# Designing a minibinder for a SpoIIAA-like protein

The target is a SpoIIAA-like protein from Gammaproteobacteria.

Target sequence: MTKSVSPLINEILSVKTNEQTRCIEIQVAGVLKSDDVIHLLEQIKAAQPENQVYSRLYDFSEIDIDVSVQEFDRILSHAQKLFKVRGVIYKAAFVALDPFVRQLAELYKSASRPYGFNDIECFSSVGEAKAWLAEK

Starting binder sequence: LEKIILIFMIMFLDGMMGNGDDDDDDDEKIWKKIRKEFRKVLKGLKELEKKVEESEEGEMKIFKKLLKNLLKALKKMLKAIKSQ

All structures and binding effects here are a model's predictions, presumably reasonable but not measured.

## 1. What do M16N and L45Y do?

Prediction: The variant outperforms the start in silico and becomes the reference, the design on which further substitutions are made.

In the binder's first helix, Asn16 keeps methionine's backbone hydrogen bond with target Arg86, but trades contact with target Gly87 and Phe117 for a hydrogen bond to Tyr108. Binder position 45 makes no lasting target contact either way, so the new bond is a plausible, though unisolated, cause.

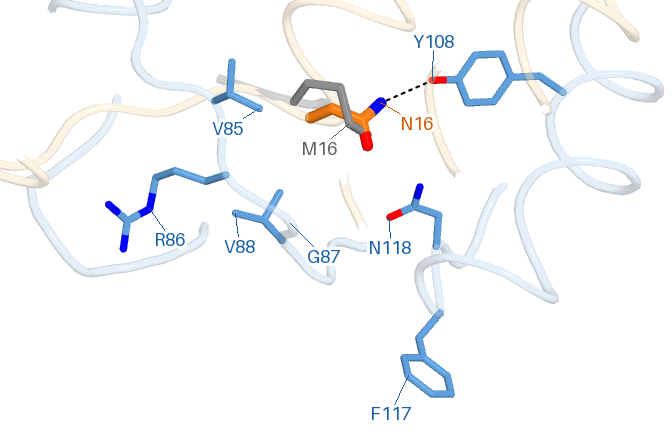
M16N near target Arg86, Tyr108 and Phe117, with the old side chain gray, the new one orange and target residues blue. These views use one predicted model apiece and draw its polar contacts as dashes; the discussion ignores those that don't recur across predictions.

## 2. How do R35Y and L70Y fare?

Prediction: A large loss is predicted, and the reference stays.

On the binder's second helix, Tyr35 still hydrogen-bonds to target Ser77 and Gln80. On its third, Tyr70 presses against target Leu104, which leucine only grazed, while binder Ile7 loses Leu104 and binder Lys3 loses its salt bridge to target Asp98. A ring at 70 may crowd the first helix.

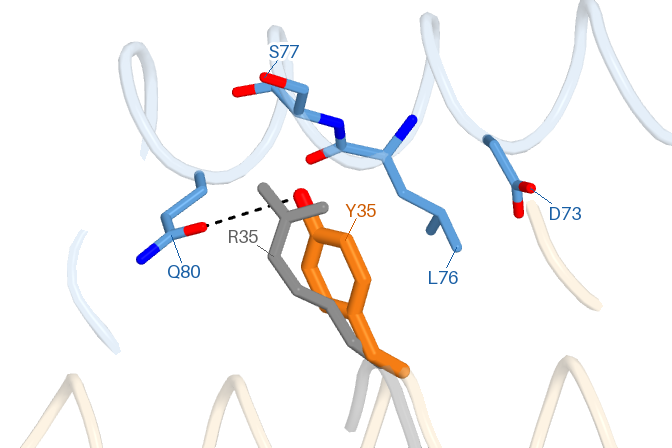
R35Y beside target Leu76, Ser77 and Gln80.

## 3. What comes of G20Y and K82L?

Prediction: Little change is expected, so neither is kept.

In the binder's loop, Tyr20 rests against target Arg86, which glycine hardly reached. Binder Leu82 retains lysine's contact with target Tyr115 and adds Phe117. The extra contact brings no evident benefit.

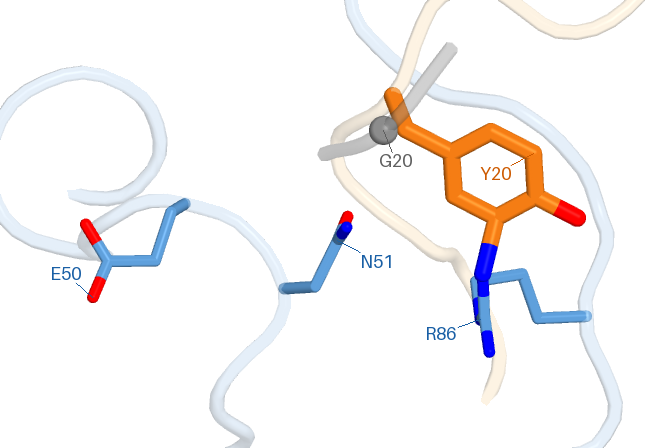
G20Y near target Glu50, Asn51 and Arg86.

## 4. What about R35K and R39H?

Prediction: The variant ties with the reference in silico and is set aside.

Binder Lys35 keeps the hydrogen bond to target Gln80 but loses Ser77. Binder His39 replaces a salt bridge to target Asp73 with a hydrogen bond. Neither arginine seems essential at this polar patch.

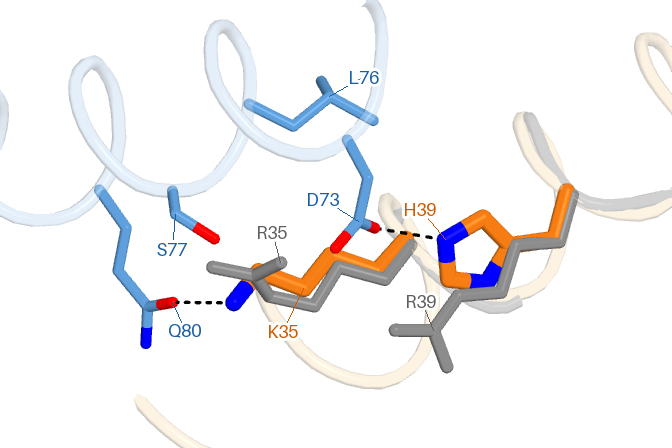
R35K and R39H facing target Asp73, Ser77 and Gln80.

## 5. Where do R35E and L70M lead?

Prediction: Neither gain nor loss is predicted, and the reference stands.

Binder Glu35 gives up arginine's hydrogen bonds to target Ser77 and Gln80, while binder Met70 meets target Leu104 more fully than leucine did. Either those bonds matter little or the flexible methionine compensates.

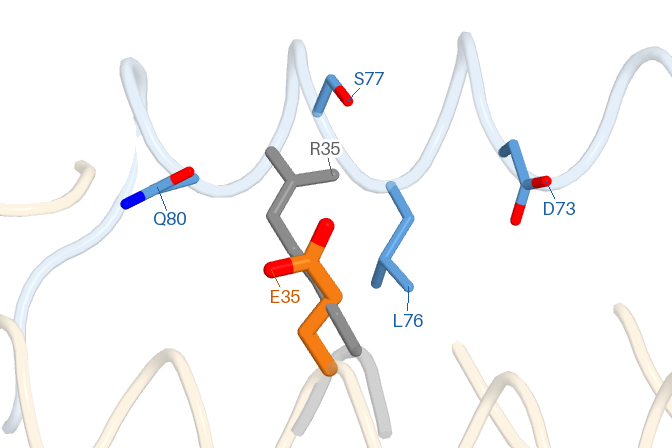
R35E with target Asp73, Ser77 and Gln80.

## 6. What is the effect of L6F and M17Y?

Prediction: They are expected to make little difference and are not retained.

In the binder's first helix, Phe6 reaches further across the target's hydrophobic surface, adding Leu32, Val37, Phe60 and Ile63 while losing Val67. However, binder Ile7 and Ile10 lose target Ile63 and Val37, respectively, so the ring may simply take over its neighbours' work. Binder Tyr17 touches target Phe83 and Val85, as methionine did.

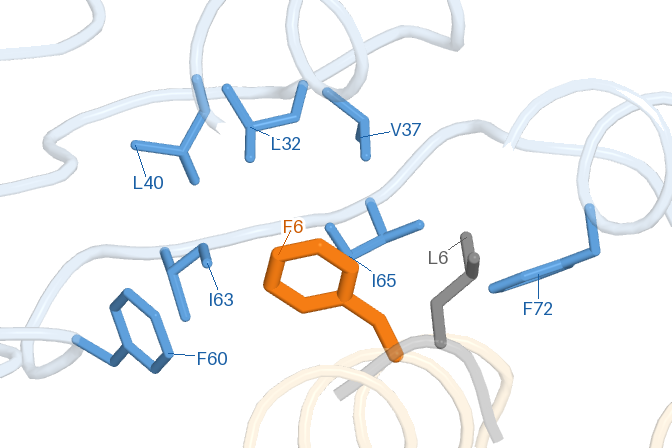
L6F among target Val37, Phe60, Ile63 and Phe72.

## 7. How do F12V and F63Y compare with the reference?

Prediction: The pair underperforms in silico and is dropped.

Binder position 12 only skims target Tyr108 with either side chain. On the binder's third helix, Tyr63 adds hydrogen bonds to target Gln103 and the Phe100 backbone, but binder Leu1 and Glu59 lose touch with Phe100. The bonds may not repay the lost packing.

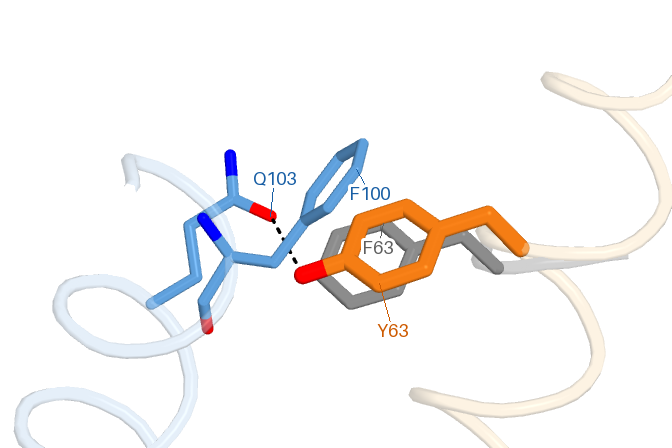
F63Y beside target Phe100 and Gln103.

## 8. What happens with N16D and R35S?

Prediction: The result is about even in silico, leaving the reference unchanged.

Binder Asp16 still hydrogen-bonds to target Tyr108 and gains Phe117, though the backbone bond with Arg86 goes. Binder Ser35 loses the bonds to target Ser77 and Gln80, again suggesting that they are dispensable.

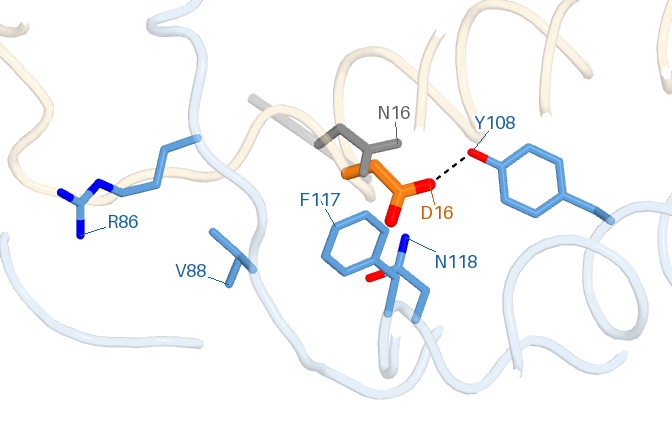
N16D near target Arg86, Tyr108 and Phe117.

## 9. What do F8W and M60E change?

Prediction: They are expected to hurt, so both are discarded.

Binder Trp8 keeps phenylalanine's target partners, Leu104 and Tyr108, adding a backbone hydrogen bond to the latter, but binder Met9 loses target Phe72. Binder Glu60 largely leaves target Phe100, whose ring probably suits methionine better than a carboxylate. Either substitution could be responsible.

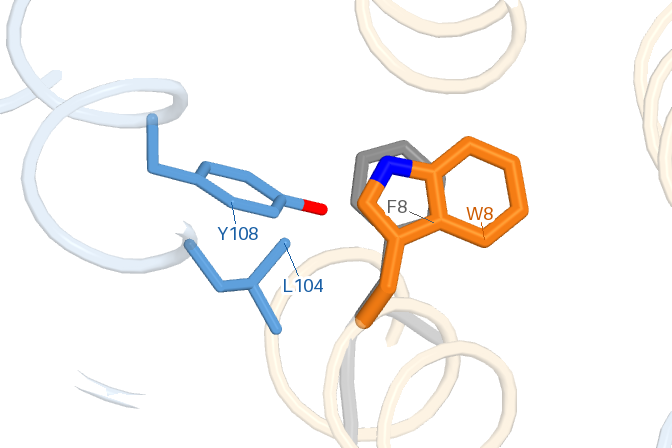
F8W with target Leu104 and Tyr108.

## 10. How do L71K and K79D perform?

Prediction: A predicted gain makes this variant the new reference.

Both lie on the binder's third helix. Lys71 keeps leucine's contact with target Leu107 but loses Ala111. Binder Asp79 sits against target Tyr115 and hydrogen-bonds to it, where lysine scarcely reached. A carboxylate is a good partner for a tyrosine hydroxyl, which may explain the gain, although the substitutions are not tested separately.

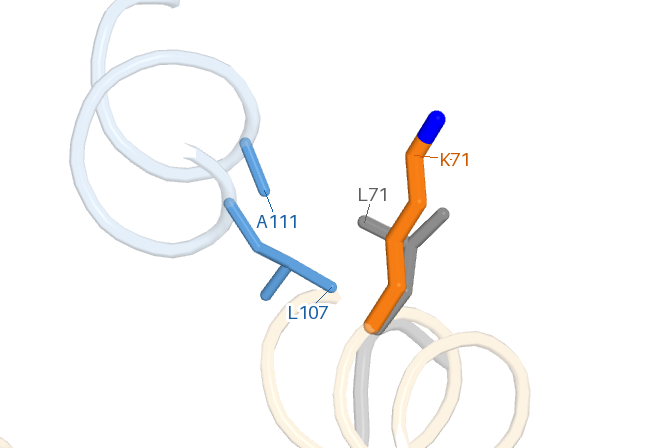
L71K beside target Leu107 and Ala111.

## 11. What follows from M11R and F63L?

Prediction: This variant underperforms in silico, and the reference holds.

Binder Met11 nestles among target Phe94, Leu104 and Tyr108. Arginine loses Leu104, reaches target Tyr58 and hydrogen-bonds to Tyr90, but placing a charge in such nonpolar surroundings is probably costly. Binder Leu63 keeps target Phe100 and loses Gln103, which may also contribute.

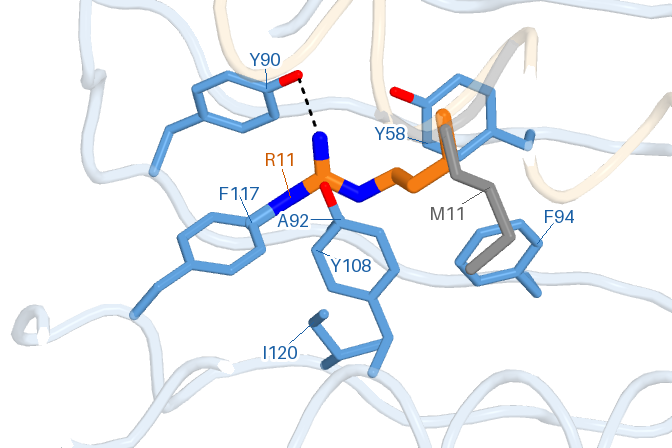
M11R among target Tyr58, Tyr90, Phe94 and Tyr108.

## 12. What about I5M and F8A?

Prediction: A loss is predicted, and neither carries forward.

Binder Met5 meets target Phe72 as isoleucine did. Binder Ala8 still touches target Leu104 and Tyr108, and gains a backbone hydrogen bond to Tyr108. These contacts do not explain the loss, though a methyl group presumably buries less surface than a ring.

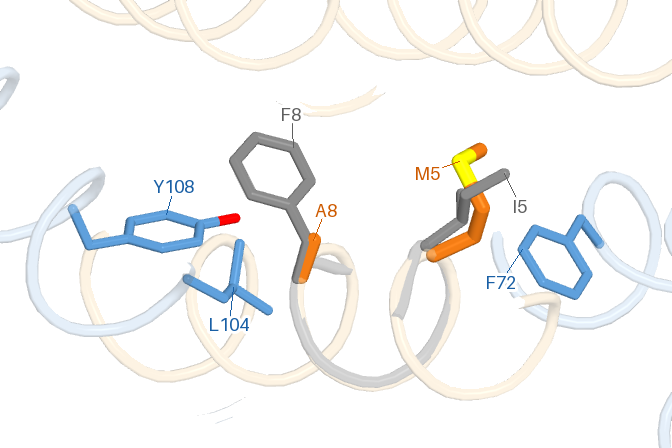
F8A and I5M with target Phe72, Leu104 and Tyr108.

## 13. How do L6N and L70F fare?

Prediction: The pair is expected to hurt badly and is dropped.

Binder Asn6 hydrogen-bonds to the backbone of target Val67, but loses Val37 and puts a polar amide against Ile65 and Phe72. Binder Phe70 leans on target Leu104 and Leu107, while binder Ile4 loses Leu104. This echoes the L70Y variant, so crowding and buried polarity are both plausible causes.

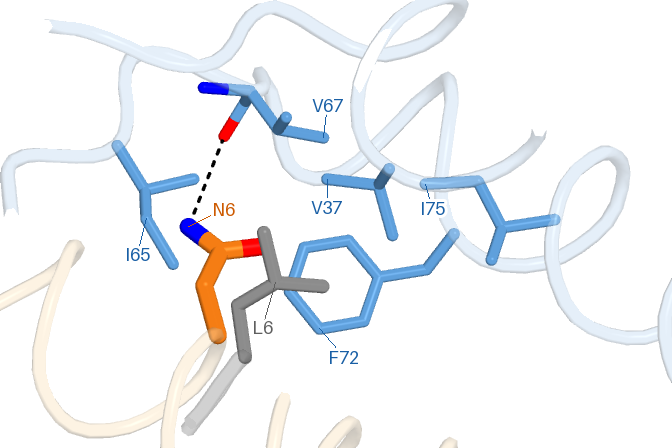
L6N among target Val37, Ile65, Val67 and Phe72.

## 14. What do L6A and D22L do?

Prediction: Together they are expected to help, and the variant becomes the reference.

Binder Ala6 loses target Val37 and Val67 but keeps nonpolar contact with Ile65 and Phe72. In the binder's loop, Asp22 had no stable target partner, whereas Leu22 lies against target Val85 and makes a backbone hydrogen bond to Lys84. Binder Asp24 also gains a salt bridge to that lysine. A better-seated loop may outweigh the packing lost at position 6.

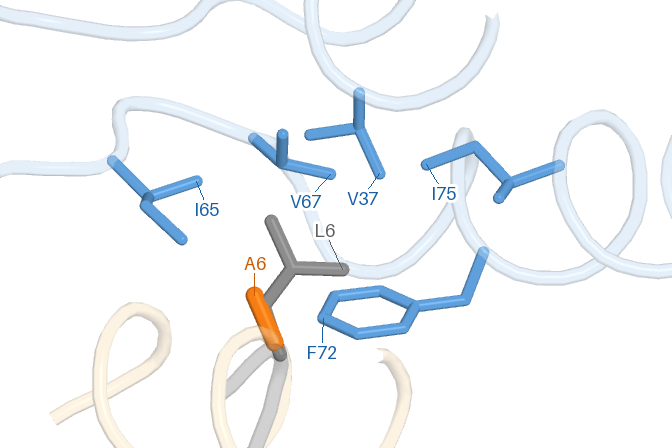
L6A among target Val37, Ile65, Val67 and Phe72.

## 15. Where do I7K and D27Y lead?

Prediction: The variant underperforms by a wide margin in silico and is discarded.

Binder Ile7 fits among target Phe60, Ile63, Val101 and Leu104. Lysine retains only Val101 and brings a charge to this hydrophobic cluster, making it the likelier cause. Binder Tyr27 may contribute too, swapping a hydrogen bond to the target backbone at Val85 for bonds at Gln80 and Phe83.

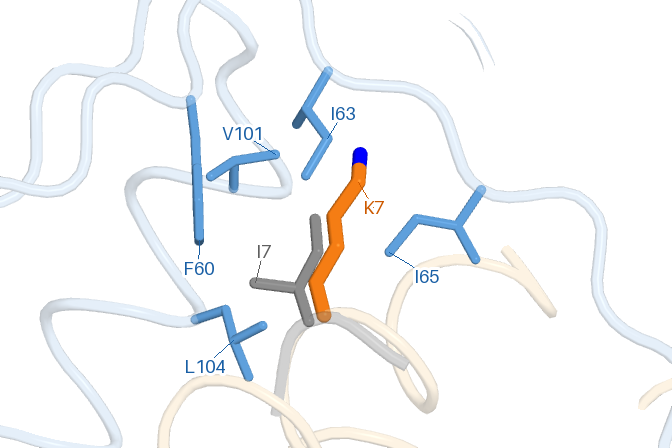
I7K among target Phe60, Ile63, Val101 and Leu104.

## 16. What comes of G15S and I30L?

Prediction: No appreciable change is predicted, so the reference stays.

Binder Gly15 only brushed the target, while serine brings hydrogen bonds to target Tyr90 and Tyr108. Binder Leu30 keeps isoleucine's contact with target Val85, though binder Leu22 loses its own. The new bonds may merely replace bonds to water.

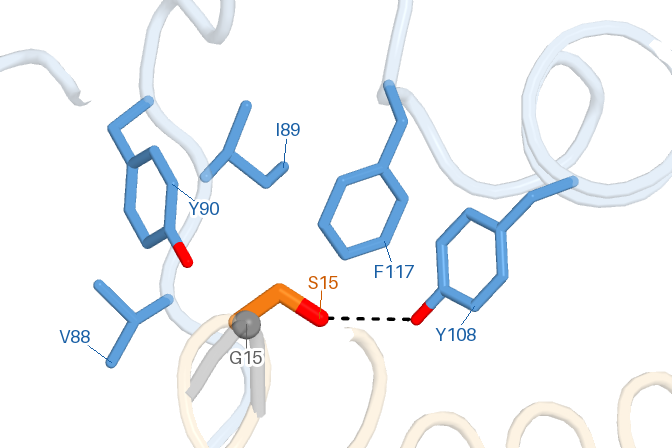
G15S near target Val88, Tyr90 and Tyr108.

## What does this target want from a binder?

The best design is variant 14, which far outperforms the start in silico. It carries L6A, M16N, D22L, L45Y, L71K and K79D.

Final sequence: LEKIIAIFMIMFLDGNMGNGDLDDDDDEKIWKKIRKEFRKVLKGYKELEKKVEESEEGEMKIFKKLLKNLKKALKKMLDAIKSQ

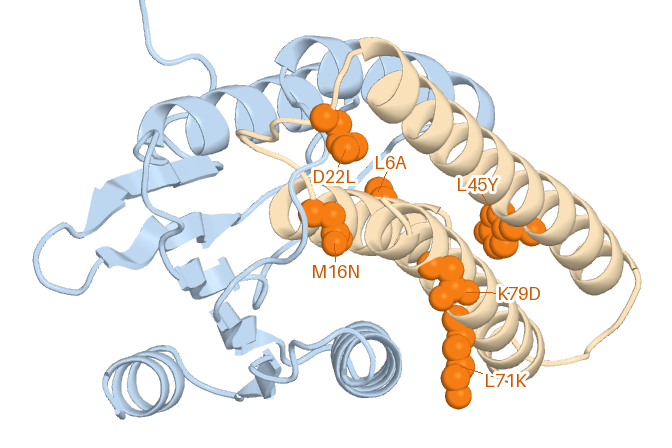
The final complex, with the target pale blue, the binder pale orange and side chains that differ from the start as orange spheres.

Substitutions come in pairs throughout, so preferences at single positions are inferences. The predictions favor a hydrophobic face on the binder's first helix, with Ile7, Phe8 and Met11 covering target Phe60, Phe94, Leu104 and Tyr108. Binder position 6 accepts small or large nonpolar side chains. On the third helix, Met60 and Phe63 appear to suit target Phe100. Binder Asp14 pairs with target Arg56, but is never varied.

Around this core, the favored designs offer hydrogen-bonding side chains at binder positions 16 and 79 for target Tyr108 and Tyr115, and a loop leucine at 22 for target Val85. Binder position 35 tolerates lysine, glutamate or serine.

The predictions argue against positive charges at binder positions 7 and 11, a polar side chain at 6, a much smaller or larger one at 8, and aromatic rings at 70. They give little reward to new contacts that come at the expense of the existing hydrophobic core.